Editing a minibinder against a polymerase beta nucleotidyltransferase domain protein

The target was the polymerase beta nucleotidyltransferase domain-containing protein from Candidatus Collierbacteria.

Target sequence: MKIPNHALFEHIRTKYHLSLILLHGSQVTGLLHDKSDIDIAVLSSDQDGKIQIGSLMTDLTEIFENNHIDITNLNHADPLLLKTVTSSAQLLSGSKSDFDNLQNYAFHTYNDYLPYLHYEANFVRSIL

Starting binder sequence: MSPALRKALRSFAEKWYDSMKDSMPPEMQRAFEKAIDIIADGDFDADSVLEKVREDYPDMYYNAIFRALIPRLVPLVRAFVARWLREN

All structures and binding outcomes described here were computed, not measured.

The first mutant changed binder Trp16 to Tyr and Ala68 to Ile. Trp16, in helix 1, had rested on target Phe123, and Ala68, in helix 5, on target Pro79 and Tyr113. The mutant underperformed the starting sequence in silico by a wide margin and was dropped. It could not be placed reliably on the target. A branched isoleucine may have crowded the alanine's site, but this pair alone could not separate the edits.

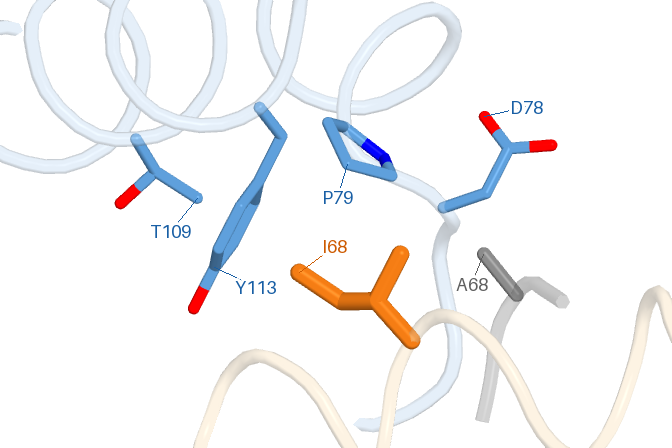
Ala68 to Ile beside target Asp78, Pro79, Thr109 and Tyr113, with the old side chain gray, the new one orange and target residues blue. Throughout, dashed lines are the polar contacts of just the one model drawn; the text follows the consensus of the predictions, so the two can differ.

Back on the starting sequence, Trp16 to Tyr was combined with Tyr62 to His. Trp16 had touched target Phe123, while Tyr62, in helix 4, had lain against target Gln47 and Asp48, hydrogen bonding to the latter. In silico this mutant far outperformed the start, and it became the parent sequence. Tyr16 kept the Phe123 contact, and the smaller His62 hydrogen bonded to the backbone of Gln47. Binder Lys15 and Ser19 also reached Phe123, and a salt bridge from binder Glu51 to target Lys50 appeared as one from binder Arg54 to Asp48 disappeared. Neither edit could be credited alone, but tyrosine was evidently acceptable at 16, casting suspicion on Ile68 in the first mutant.

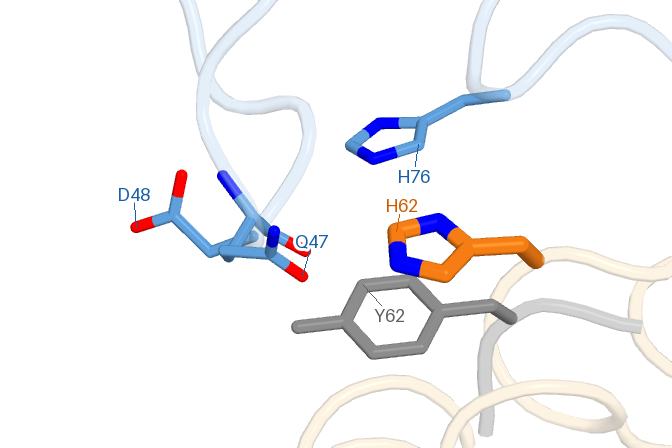
Tyr62 to His, with target Gln47, Asp48 and His76.

Next came Leu76 to His, in binder helix 5, where the leucine had leaned on target Phe123 and Val124. The mutant outperformed the parent sequence in silico, and the edit was kept. The histidine hydrogen bonded to target Glu120, offering that carboxylate a partner that leucine could not, which probably explained the gain. Binder Phe12, Tyr16 and Ser23 made new contacts with target Ile127, Glu120 and Tyr119, respectively, although binder Tyr61 let go of target Asp48.

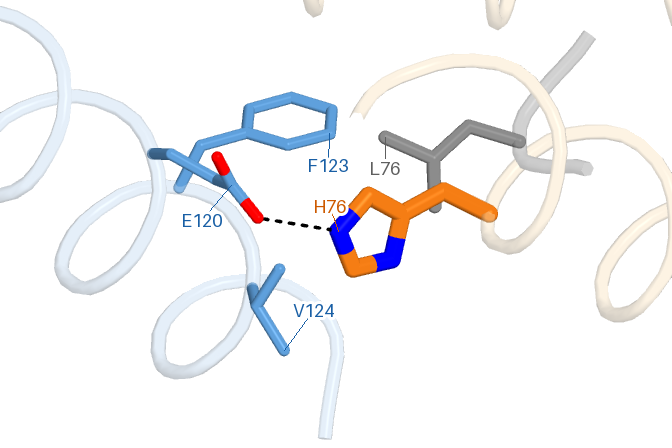
Binder Leu76 to His, with target Glu120, Phe123 and Val124.

Binder Tyr16, by then touching both Glu120 and Phe123 of the target, was changed to Phe. The result underperformed the parent sequence badly in silico and was discarded. Phe16 held Phe123 but no longer reached Glu120. Binder Lys15 lost Phe123, and binder Ser23 lost its packing on target Tyr116 and its hydrogen bond to Tyr119. The tyrosine hydroxyl may have suited the polar surroundings of Glu120 and helped seat helix 1, though no hydrogen bond from it was identified.

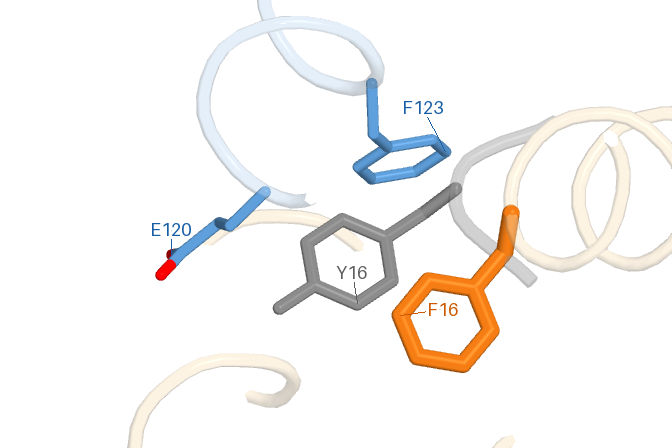
Tyr16 to Phe, with target Glu120 and Phe123.

Another mutant paired Tyr16 to Phe, at that same Glu120 and Phe123 site, with Phe44 to Leu, in a binder loop that had no lasting contact with the target. It heavily underperformed in silico, so the parent sequence stood. Phe16 again touched only Phe123, and binder Ser23 no longer rested on target Tyr119. The missing hydroxyl seemed sufficient explanation, and Leu44, still off the interface, offered no rescue.

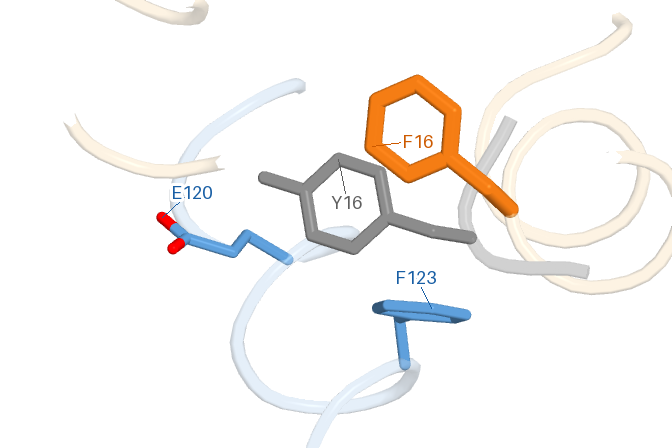
Tyr16 to Phe in the mutant also carrying Leu44, with target Glu120 and Phe123.

Ser19 to Gln altered a helix 1 residue of the binder that had sat against target Phe123. This mutant underperformed the parent sequence in silico and was set aside. The glutamine only brushed target Tyr119 and Asn122. Binder Lys15 gained target Ile127, but binder Phe12, Tyr16 and His62 lost their respective links to Ile127, Glu120 and the Gln47 backbone. A flexible polar chain apparently gave up the Phe123 contact without finding a firm substitute.

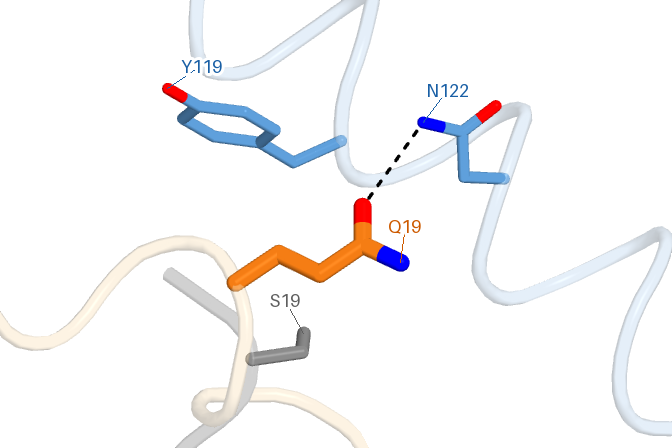
Ser19 to Gln, with target Tyr119 and Asn122 and the old binder overlaid on the new pose.

The following mutant carried Ser19 to Trp and Pro71 to His. The serine had contacted target Phe123, whereas the proline, in helix 5, had no regular target partner. Together the edits outperformed the parent sequence in silico, and both were carried forward. Trp19 spread across target Asn122, Phe123 and Ser126, while His71 stayed clear of the target. Binder Tyr61 regained target Asp48, and binder His76 added contact with Phe123. The broad indole plausibly covered surface that serine and glutamine could not, but removing a proline may also have steadied helix 5, and the effects were not separated.

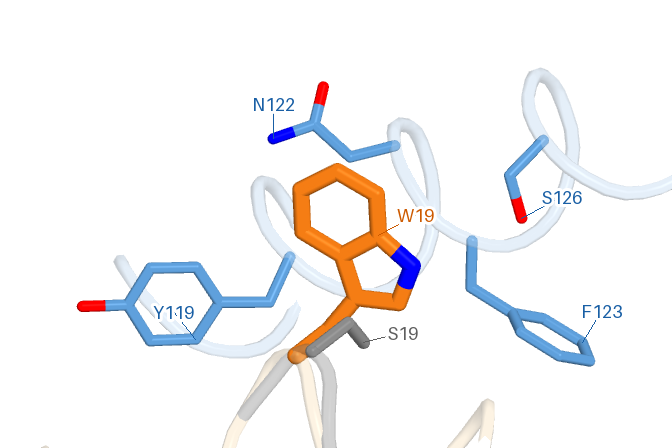
Ser19 to Trp, with target Tyr119, Asn122, Phe123 and Ser126.

Ala68 to Ile was then made alone, where the binder alanine had nestled against target Pro79 and Tyr113. In silico the mutant underperformed the new parent sequence by a large margin, and it was rejected. Ile68 touched the same residues, but binder Tyr16 lost target Glu120, the Glu51 salt bridge to target Lys50 broke, and binder Tyr61 lost its hydrogen bond to the Asp48 backbone. Such scattered losses suggested that extra bulk at a snug site had shifted the whole binder.

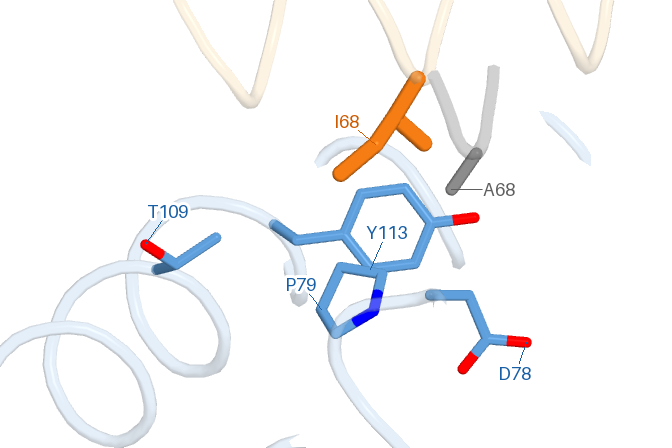
Ala68 to Ile as a single edit, with target Asp78, Pro79, Thr109 and Tyr113.

Arg6 to Lys, in helix 1, and Glu27 to Gln, in helix 2, involved binder residues with no persistent target contact. The mutant roughly matched the parent sequence in silico and was not adopted. Neither new side chain engaged the target, as might be expected of mild substitutions outside the interface.

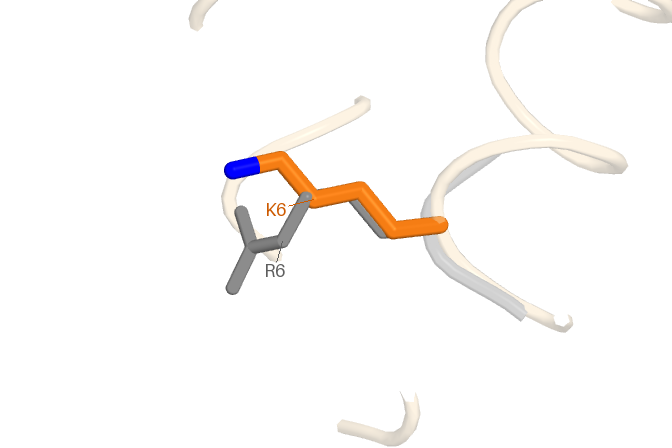
Arg6 to Lys, with no target residue near enough to draw.

Asn63 to Asp and Ala64 to Pro lay where a binder loop entered helix 5. Asn63 had grazed target Tyr105, and Ala64 had touched Pro79 and Tyr105, with a backbone hydrogen bond to the latter. Performance in silico was about level, and the parent sequence was retained. Asp63 made no lasting contact. Pro64 lacked the hydrogen bond but added target Thr109 to its packing partners. Binder Lys15 gained target Ser126 and Ile127, and binder Arg54 paired with Asp48, while binder Glu51 and Tyr61 lost their contacts. Proline often fits the start of a helix, and the gains and losses may have cancelled.

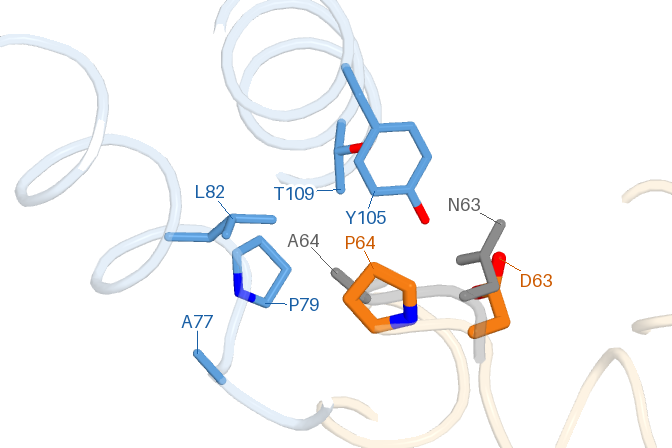
Ala64 to Pro and Asn63 to Asp, with target Ala77, Pro79, Leu82, Tyr105 and Thr109.

Tyr16 to Ile was tried with Arg72 to Ala. Binder Tyr16 had touched target Glu120 and Phe123, and Arg72, in helix 5, had lain along target Leu117 and Glu120, forming a salt bridge with the glutamate. The mutant severely underperformed in silico and was abandoned. No dependable binding pose emerged. Both edits removed partners of Glu120, so either or both could have been responsible.

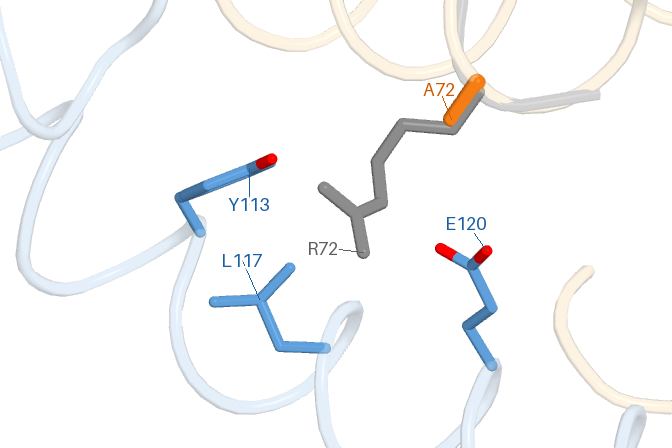
Arg72 to Ala, with target Tyr113, Leu117 and Glu120 and the mutant overlaid on the earlier design's pose.

Met20 to Ala and Ile65 to Phe came together. In binder helix 1, Met20 had contacted target Tyr116, Tyr119 and Glu120, and in helix 5, Ile65 had fitted among target Thr109, Asp112, Tyr113 and Tyr116. This pair greatly underperformed the parent sequence in silico and was not kept. The model found no convincing arrangement of the complex. Alanine may have left a gap and phenylalanine may have overfilled its site, but their shares were unknown.

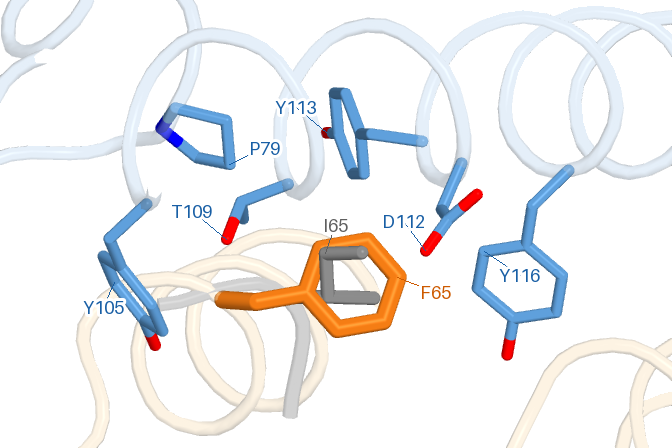
Ile65 to Phe, with target Pro79, Tyr105, Thr109, Asp112, Tyr113 and Tyr116.

Another pairing was Lys15 to Asp with Ile65 to Pro. Binder Lys15 had rested on target Phe123, and Ile65 on the patch from Thr109 to Tyr116. In silico the mutant underperformed drastically, leaving the parent sequence in place. Its position on the target was uncertain. Aspartate lacks lysine's long hydrocarbon stem, and proline could neither reproduce isoleucine's shape nor donate a backbone hydrogen bond. Either change might have done the damage.

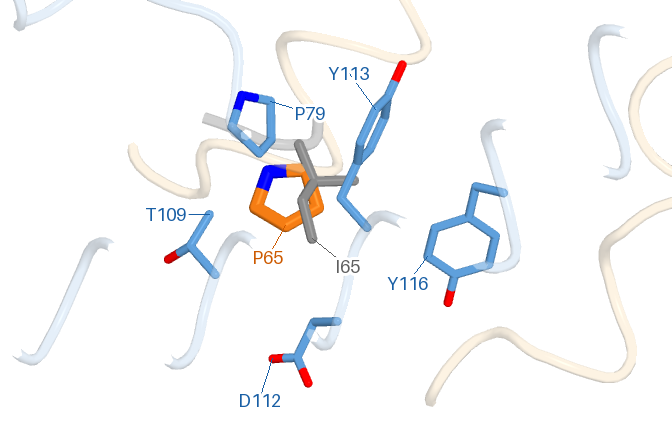
Ile65 to Pro, with target Pro79, Thr109, Asp112, Tyr113 and Tyr116.

Arg67 to Ser shortened a binder helix 5 side chain that had leaned on the target's His76. The mutant ran about even with the parent sequence in silico and was not taken further. Ser67 had no stable target contact. Binder Arg54 hydrogen bonded to the target Gln47 backbone and binder Ala68 reached target Asp78, while binder Tyr61 left Asp48. The arginine's contact therefore looked dispensable.

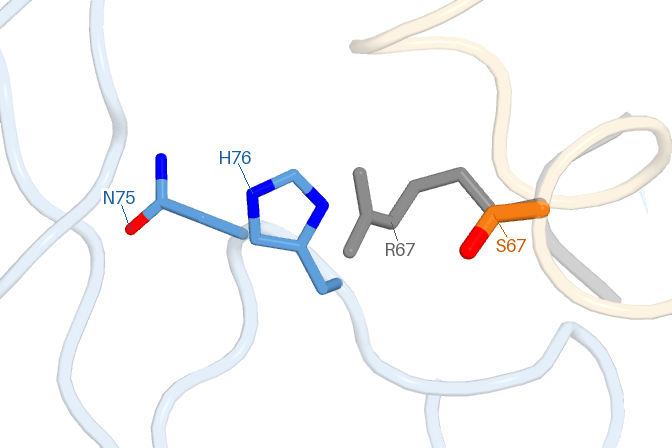
Arg67 to Ser, with target Asn75 and His76.

Tyr61 to Asn was combined with Ala68 to Met. Tyr61, in binder helix 4, had touched target Asp48 and hydrogen bonded to its backbone, and Ala68 had met target Pro79 and Tyr113. The mutant strongly underperformed the parent sequence in silico and was dropped. Asn61 fell out of contact. Met68 added target Asp78, yet binder Tyr16 and Glu51 lost their partners, as they had with Ile68, and binder His62 lost its hydrogen bond to target Gln47. Since Tyr61 contacts had vanished harmlessly before, crowding at 68 was the likelier cause, though it was not isolated here.

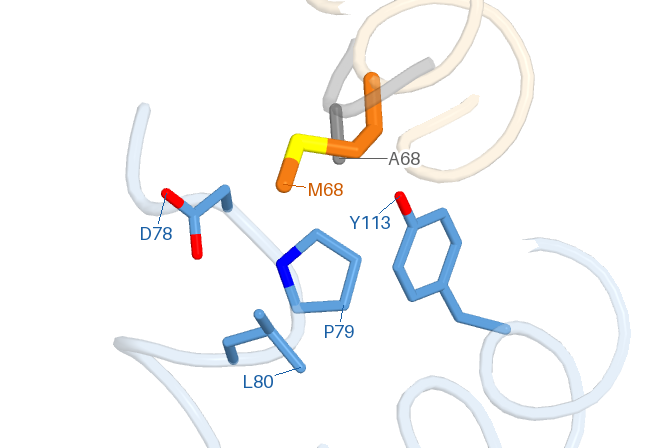
Ala68 to Met, with target Asp78, Pro79, Leu80 and Tyr113.

Arg72 to Phe replaced the binder residue that had packed against target Leu117 and formed the salt bridge to Glu120. On its own, this edit underperformed the parent sequence by a wide margin in silico and was rejected. No credible pose was obtained. A rigid, uncharged ring could not pair with the glutamate, and this result, together with the Ala72 mutant, suggested that the site needed arginine's charge and reach.

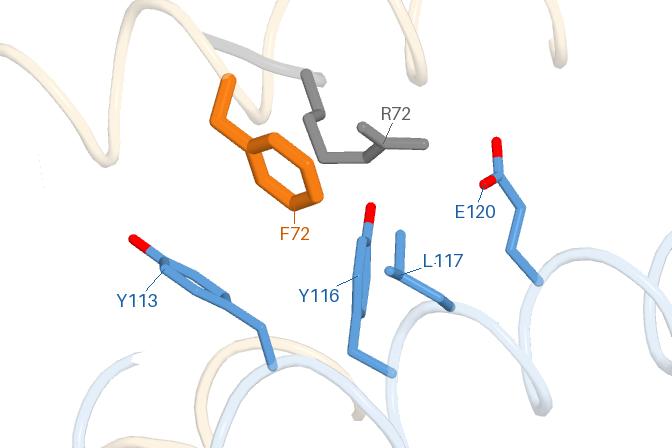
Arg72 to Phe, with target Tyr113, Tyr116, Leu117 and Glu120.

The best design overall carried Trp16 to Tyr, Ser19 to Trp, Tyr62 to His, Pro71 to His and Leu76 to His. It far outperformed the starting sequence in silico, and its interface was predicted with confidence.

Final binder sequence: MSPALRKALRSFAEKYYDWMKDSMPPEMQRAFEKAIDIIADGDFDADSVLEKVREDYPDMYHNAIFRALIHRLVPHVRAFVARWLREN

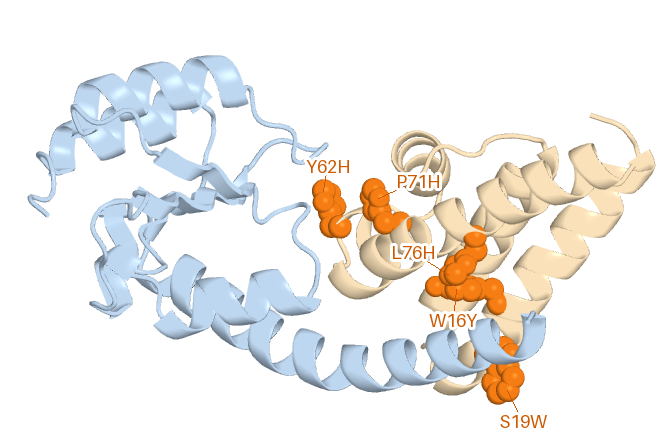
The whole final complex, with the target pale blue, the binder pale orange and side chains that differ from the start shown as orange spheres.

For this target, the predictions favored an interface carried by binder helices 1 and 5. Around target Glu120 they favored side chains with polar groups: arginine at binder position 72 for the salt bridge, histidine at 76 for a hydrogen bond, and tyrosine rather than phenylalanine at 16. Target Phe123 was best covered by Phe12, Lys15, Tyr16 and Trp19 of the binder, with Met20 and Ile65 providing hydrophobic packing around target Tyr116. Position 68, against target Pro79 and Tyr113, needed to stay as small as alanine. His62 at the target's Gln47 loop was also part of the favored design, though it, Trp19, Met20, Ile65 and Lys15 were judged only through paired edits. Positions 6, 27, 63, 64 and 67 tolerated the changes tried. The predictions argued against bulk at 68, glutamine at 19, and removing either the hydroxyl at 16 or the positive charge at 72.